Biochemist: Which surface of the target does the binder cover? The target is a transcriptional regulator from Actinomycetota, possibly just one domain, with this sequence: MFDTDQYWVQAAPFRALVARFLDLTGLPWPLIARHAGVPPAVVHRLLYGRDGRAPGRIPSDCARRLLAVDETQLVRLARDRYR

The starting nanobody, numbered sequentially along its chain, is: QVQLQESGGGLVQAGGSLRLSCAASGNISNIVNTGWYRQAPGKERELVASILVNGVTDYADSVKGRFTISRDNAKNTVYLQMNSLKPEDTAVYYCAADELRPSRSRGGEDNGYDYWGQGTQVTVSS

Here is the predicted structure of the unmutated complex.
Amino acid sequence: MFDTDQYWVQAAPFRALVARFLDLTGLPWPLIARHAGVPPAVVHRLLYGRDGRAPGRIPSDCARRLLAVDETQLVRLARDRYR
Amino acid sequence: QVQLQESGGGLVQAGGSLRLSCAASGNISNIVNTGWYRQAPGKERELVASILVNGVTDYADSVKGRFTISRDNAKNTVYLQMNSLKPEDTAVYYCAADELRPSRSRGGEDNGYDYWGQGTQVTVSS
Repeated sequence: MFDTDQYWVQAAPFRALVARFLDLTGLPWPLIARHAGVPPAVVHRLLYGRDGRAPGRIPSDCARRLLAVDETQLVRLARDRYR
Repeated sequence: QVQLQESGGGLVQAGGSLRLSCAASGNISNIVNTGWYRQAPGKERELVASILVNGVTDYADSVKGRFTISRDNAKNTVYLQMNSLKPEDTAVYYCAADELRPSRSRGGEDNGYDYWGQGTQVTVSS
């Protein structure tokens, strides 16, 4: 859907951002992806790669959505889920 | 259009320190990340450190604990403080930045942008 006409940005900073969300909250990565509105496959590739290879770039739209995540809301979501 | 200018490279003895600067000019309002890359002779270019617009940083394992990336928004400048330098840090260091553009529907011609500086040589003598 986004692969042929997308603007792309370097992936590594966004892997670091997703890793931070996981560390802060303890949420499963699929919930991070859903909360951000990012396709699960994109988040999975950021964290675990594909065939042992980390992605070099991700779609700019996905990057924008990850940057828009409010960490306070994520922490609250985690507290509600794990009470 | 974005222009990136590196400075601060040079010759230093092992164990020493250098600070690289990357000054950005032009239409910089959409820059989403800035990073430092390096390339030694005969080796592939590698990411050294990056910083997102929101301040989140990432480092290559080989430099973690020794190098620090930071940004001065007033000067539109990203720095790489390099401490405890080793001969294997010898390379040309490049500043690079990505823009974050609005998503386009299918059929668009625009791709993501990479902007690169000209590079600055860092040489660490033993």

Structural biologist: It covers a helical patch of the target around Pro13, Leu17 and Leu67, and the neighboring stretches from Tyr7 to Gln10 and Arg57 to Arg64. All structures and binding effects here are computed, and none has been tested experimentally.

Biochemist: The opening round is Arg101Tyr in CDR3. The arginine rests on target Tyr7, and its backbone hydrogen-bonds to Arg64. Tell me what this does to predicted affinity.

Structural biologist: Raises it greatly, making this the baseline. The pose shifts, and the tyrosine packs against target Tyr7, Ser60 and Arg64, hydrogen-bonding to Asp61 and Arg64. A ring with a polar tip probably suits this site better than a positive charge beside Arg64.

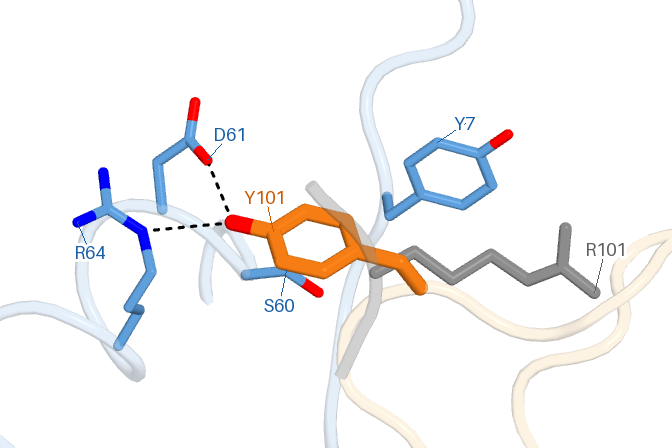
Arg101Tyr near target Tyr7, Ser60, Asp61 and Arg64, with the old side chain gray, the new one orange and target residues blue. The close-ups each come from a single predicted structure, whose polar contacts are dashed; only those that persist from model to model count as bonds in the text.

Biochemist: In Asn33Tyr + Val56Tyr + Asp98Ile + Arg104Pro, the original residues touch target Pro13, Ala16 and Leu17, the Gln10 backbone, and Asp5, respectively. Would this help or hurt in the model?

Structural biologist: Hurt, badly. Tyr56 reaches target Arg20 and Glu71, and Ile98 lies against Gln10 and Pro13. But Asp98's hydrogen bond and Arg104's salt bridge disappear, and the added packing may not repay them.

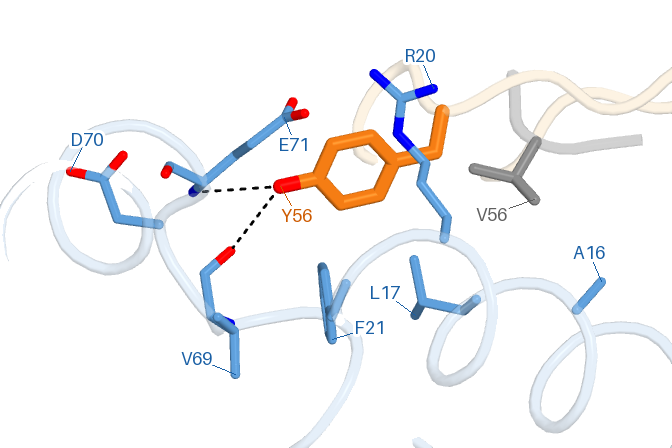
Val56Tyr near target Ala16, Leu17, Arg20 and Glu71.

Biochemist: Asn33Gln + Asp58Pro + Tyr101Leu + Arg104Ser changes the partners of target Pro13, Ala16, the Asp61 site and Asp5. Is this variant a stronger predicted binder than the baseline?

Structural biologist: No, far weaker. The pose moves, Leu101 keeps only a backbone bond to target Arg64, and Ser104 has no steady partner. Losing the ring and salt bridge plausibly matters, though neither is isolated here.

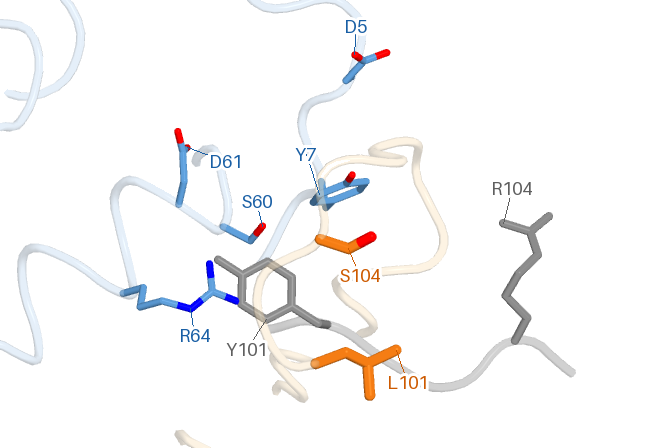
Tyr101Leu and Arg104Ser near target Asp5, Tyr7, Asp61 and Arg64.

Biochemist: Consider Ser50Arg + Leu100Pro + Tyr101Phe + Tyr113His. Binder Ser50 grazes target Pro13, Tyr113 grazes Arg57, and Leu100 and Tyr101 both engage Ser60 and Arg64. Does this make a better binder, as modeled?

Structural biologist: No, a much worse one, with no reliable pose. Proline lacks a backbone NH and phenylalanine lacks the hydroxyl, so hydrogen bonds may suffer, but I can't single out a cause.

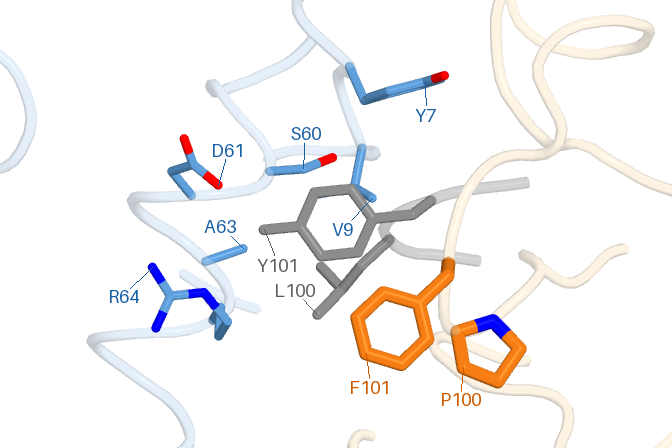
Tyr101Phe and Leu100Pro, overlaid on the baseline pose, near target Tyr7, Ser60, Asp61 and Arg64.

Biochemist: With Asn33Asp + Val53Tyr + Pro102Arg + Tyr113Phe, the old side chains meet target Pro13, Leu67, Tyr7 and, marginally, Arg57. What happens to predicted affinity?

Structural biologist: It falls sharply. The binder's placement becomes uncertain, so contacts can't explain the loss.

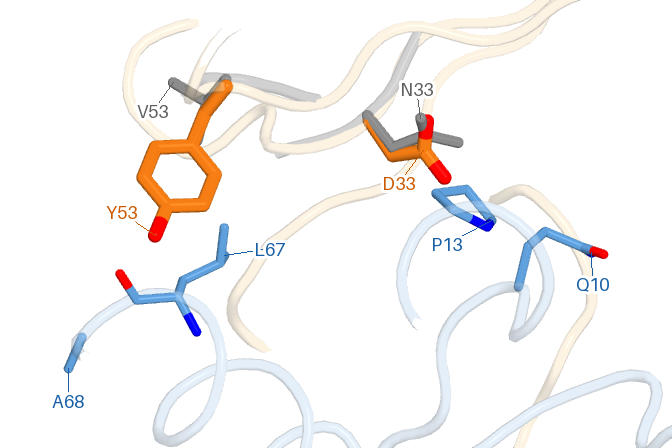
Val53Tyr and Asn33Asp, overlaid on the baseline pose, near target Pro13 and Leu67.

Biochemist: Take Tyr101Gly alone, at the ring spanning target Tyr7, Ser60, Asp61 and Arg64. Would you expect it to help or hurt?

Structural biologist: Hurt, severely. Glycine merely brushes target Tyr7 and Ser60, and binder Leu100 loses its backbone bond to Ser60. The tyrosine seems to supply contacts and steady its neighbor too.

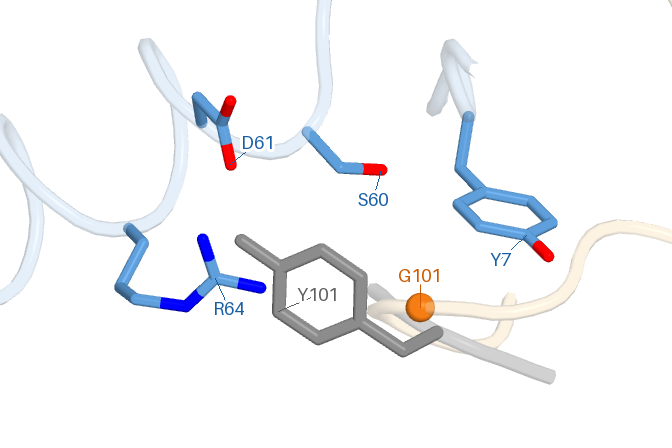
Tyr101Gly near target Tyr7, Ser60, Asp61 and Arg64.

Biochemist: In CDR3, Asp98 bonds to the target's Gln10 backbone, while Asn111 has no steady contact. Is Asp98Asn + Asn111Asp predicted to bind more strongly than the baseline?

Structural biologist: Yes, more strongly, and it becomes the baseline. In a shifted pose, Asn98 packs against target Gln10, Asp111's backbone bonds to Gln10, and binder Gly108 pairs with the Arg57 backbone. Leu100 gives up its packing on Ser60 and Arg64. Moving the negative charge may seat the loop better.

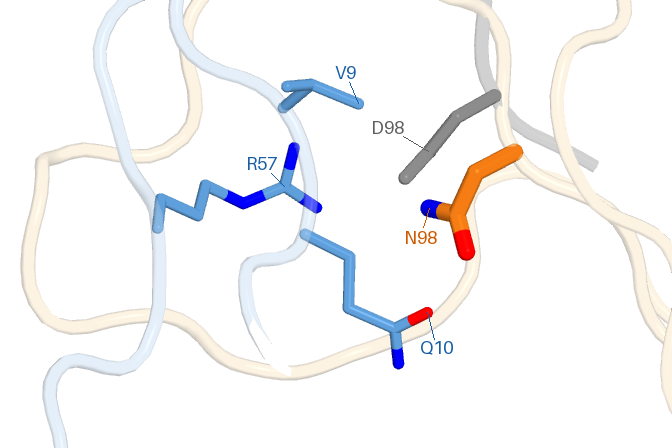
Asp98Asn near target Val9, Gln10 and Arg57.

Biochemist: Leu100 now holds target Ser60 through its backbone, and Gly107 skims Arg57. Does Leu100Phe + Gly107Ser make a better predicted binder?

Structural biologist: No, a far worse one. Phe100 packs against target Ser60, Ala63, Arg64 and Leu67, and Ser107 grazes Trp8, but binder Tyr101 loses its bond to Asp61. The extra bulk may disturb that tyrosine.

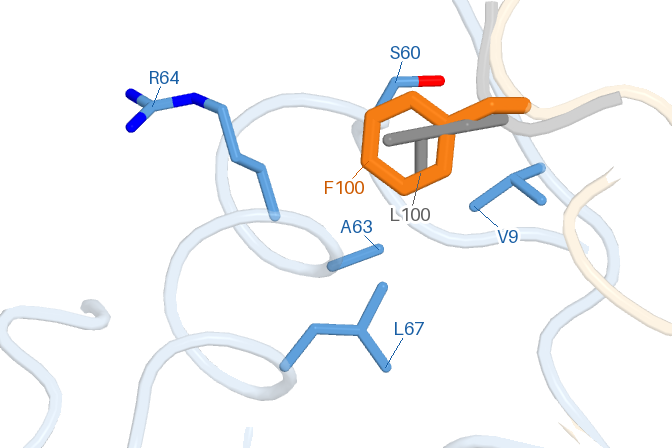
Leu100Phe near target Ser60, Ala63, Arg64 and Leu67.

Biochemist: Next is Val56Lys + Asn98Asp + Gly108Glu + Tyr113Thr. Val56, in CDR2, touches target Leu17 and Arg20. Asn98 and Tyr113 touch Gln10, and Gly108 pairs with Arg57. Tell me the predicted effect on affinity.

Structural biologist: It rises, giving a new baseline. Glu108 forms a salt bridge with target Arg45, packs against Trp8 and Pro55, and pairs backbones with Gly56 and Arg57. Lys56 reaches target Glu71, though it sits near the like-charged Arg20. Asp98 stays against Gln10, while Thr113 makes little contact. An acid suits this arginine-rich area, but the credit belongs to the set.

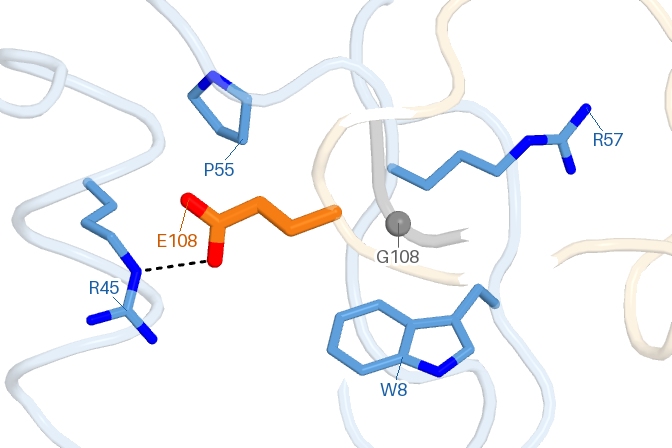
Gly108Glu near target Trp8, Arg45, Pro55 and Arg57.

Biochemist: On this baseline, Tyr101 still packs against target Tyr7 and Ser60 and bonds to Asp61 and Arg64. Would Tyr101Gly help or hurt the modeled interaction here?

Structural biologist: Hurt, heavily, leaving no dependable pose. The added CDR3 contacts apparently can't replace the tyrosine.

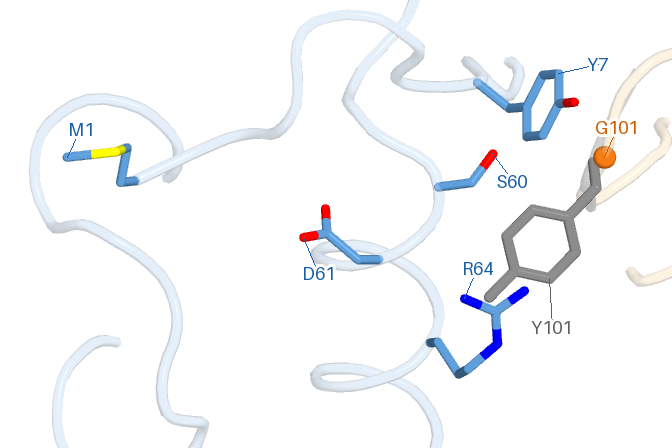
Tyr101Gly near target Tyr7, Ser60, Asp61 and Arg64.

Biochemist: Asn33Ser + Asn54Pro + Asp58Gly + Arg106Gln replaces residues touching target Pro13, Leu67, Ala16 and, faintly, Trp8. Is it a stronger predicted binder?

Structural biologist: No, weaker. Ser33 keeps target Pro13, but Pro54 and Gln106 have no steady partners and Gly58 hardly reaches Ala16. Binder Val32 and Val53 also release Phe14 and Leu67. Despite a few new contacts, thinner coverage of the helices probably costs it.

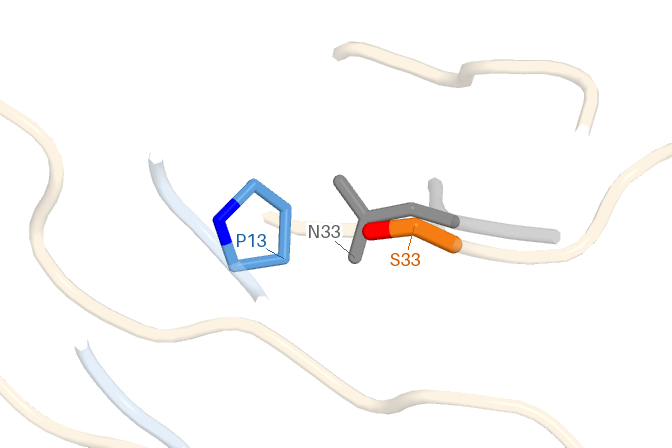
Asn33Ser beside target Pro13.

Biochemist: Leu100's backbone bonds to target Ser60, and Asp114 forms a salt bridge with Arg57. Does Leu100Arg + Asp114Glu improve the binder in the predictions?

Structural biologist: No, it is much worse, and no trustworthy pose emerges. Arginine might be repelled by target Arg64, or the longer acid might misplace the bridge.

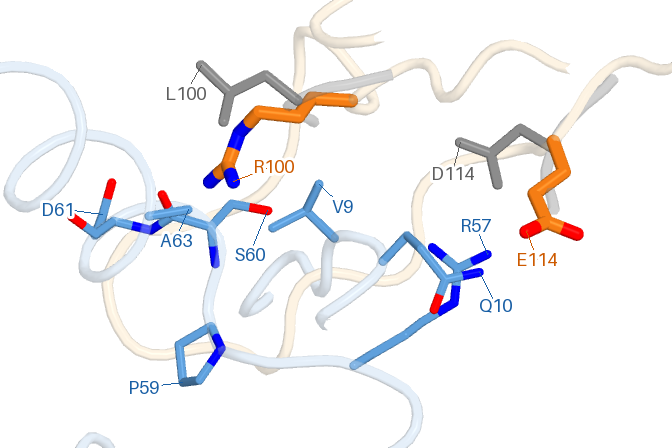
Asp114Glu and Leu100Arg, overlaid on the baseline pose, near target Arg57, Ser60 and Asp61.

Biochemist: Now Val32Phe + Asp58Trp + Gly107Ser + Gly112His. Val32, in CDR1, touches target Phe14, and Asp58 touches Ala16. Gly107 skims Trp8 and Arg57, and Gly112's backbone bonds to Gln10 and Arg57. What does this do to computed affinity?

Structural biologist: Lowers it greatly, without a credible pose. Every mutation adds bulk, so crowding is possible, though I can't say where.

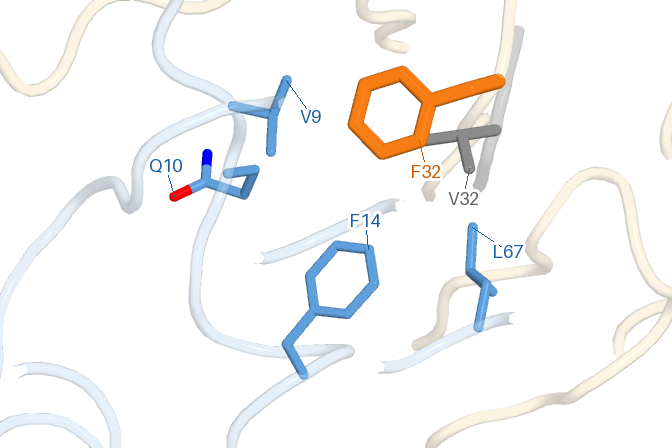
Val32Phe near target Val9, Gln10, Phe14 and Leu67.

Biochemist: Ser105, in CDR3, bonds to the target's Trp8 backbone and packs against Trp8 and Arg57. Would Ser105Arg be expected to help or hurt?

Structural biologist: Neither, really, so the baseline stands. Arg105 finds no steady contact, and binder Asp110 loses its salt bridge to target Arg57, while binder Arg106 moves against Arg57 despite their like charges. These contacts don't explain the tie.

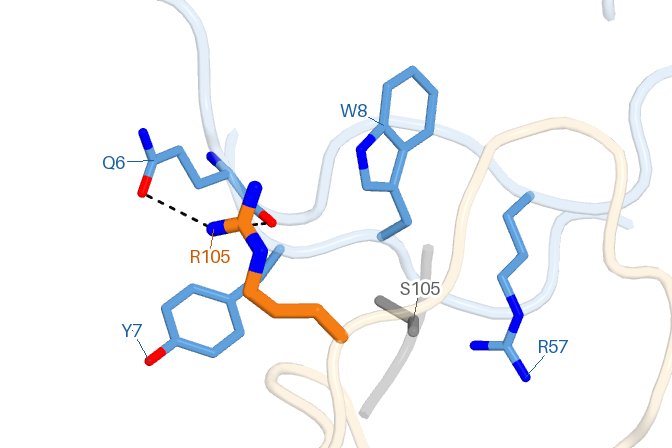
Ser105Arg near target Tyr7, Trp8 and Arg57.

Biochemist: Gly112 meets target Gln10 and Arg57 through its backbone. Is Gly112Leu a stronger binder in the model?

Structural biologist: No, about equivalent, and it isn't kept. Both bonds survive, presumably because they need no particular side chain. Binder Ser105 releases target Trp8, and Arg106's backbone bonds to it instead.

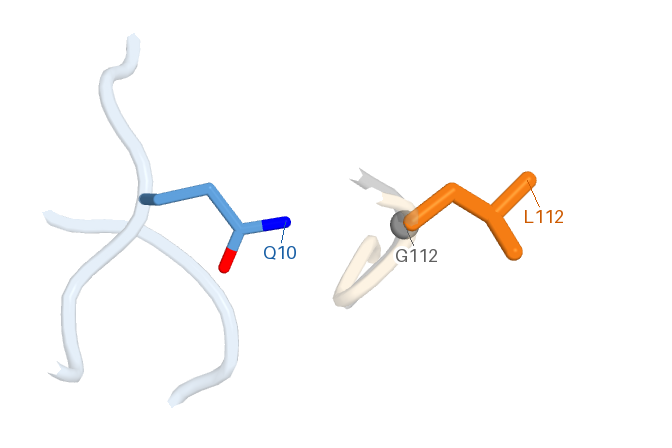
Gly112Leu beside target Gln10.

Biochemist: In Leu100Glu + Pro102Ile + Ser103Lys + Ser105Thr, Leu100 bonds to target Ser60, Pro102 packs against Trp8 and Val9, Ser103 grazes Tyr7, and Ser105 holds Trp8 and Arg57. Does this make a better predicted binder?

Structural biologist: No, a far worse one, with no convincing placement. Replacing the rigid proline and adding charges around Tyr101 may unsettle the loop.

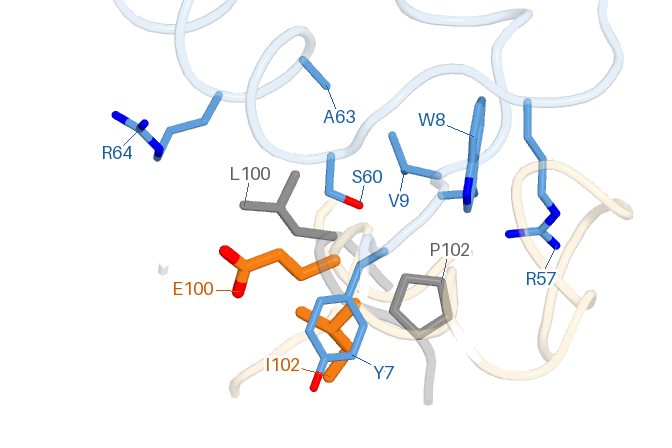
Pro102Ile and Leu100Glu, overlaid on the baseline pose, near target Trp8, Val9, Ser60 and Arg64.

Biochemist: Tell me what Ser105Leu, at that same contact with target Trp8 and Arg57, does to predicted affinity.

Structural biologist: Leaves it essentially unchanged, so the baseline stays. Leu105 has no lasting contact, and binder Arg106 again meets target Arg57 as Asp110 lets go. Since arginine and leucine both tie with serine, its contacts look dispensable.

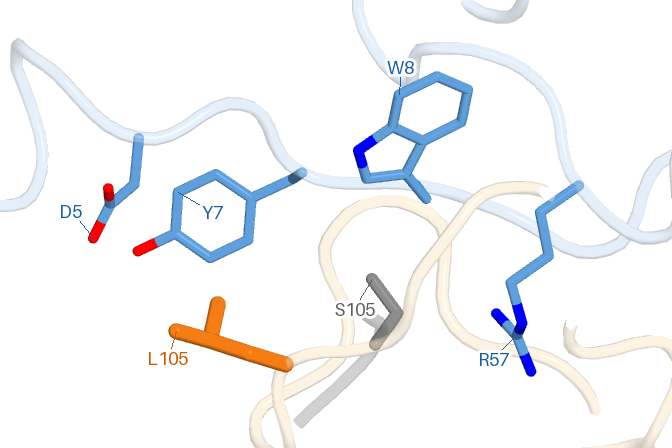
Ser105Leu near target Tyr7, Trp8 and Arg57.

Biochemist: Which design comes out best overall?

Structural biologist: The one carrying Val56Lys + Arg101Tyr + Gly108Glu + Asn111Asp + Tyr113Thr, with position 98 back to aspartate. It has a confidently modeled interface and is predicted to bind far better than the start: QVQLQESGGGLVQAGGSLRLSCAASGNISNIVNTGWYRQAPGKERELVASILVNGKTDYADSVKGRFTISRDNAKNTVYLQMNSLKPEDTAVYYCAADELYPSRSRGEEDDGTDYWGQGTQVTVSS

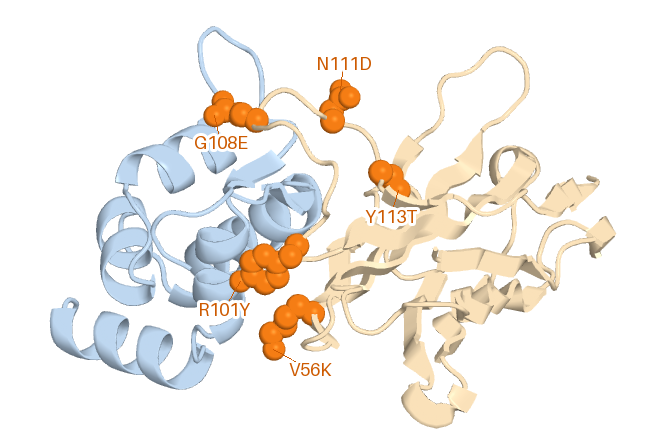
The final complex, with the target pale blue, the binder pale orange and side chains that differ from the start as orange spheres.

Biochemist: So what does this target want from a binder?

Structural biologist: Most clearly, the predictions favor tyrosine at binder position 101, packing against target Tyr7 and hydrogen-bonding to Asp61 and Arg64. They also favor an acidic CDR3, with Glu108 facing target Arg45, Asp114 facing Arg57, and backbone bonds to Gln10, Gly56 and Arg57, though those acids aren't tested singly. Binder Val32, Leu52 and Val53 provide modest hydrophobic cover for target Pro13, Phe14, Leu17 and Leu67, and Lys56 extends to Glu71.

Binder position 105 tolerates arginine or leucine, and 112 tolerates leucine, without predicted gain. The models argue against stripping the side chain at 101 and, less firmly because other mutations come along, against replacing Leu100 or Pro102 or loading the helical patch with large aromatics.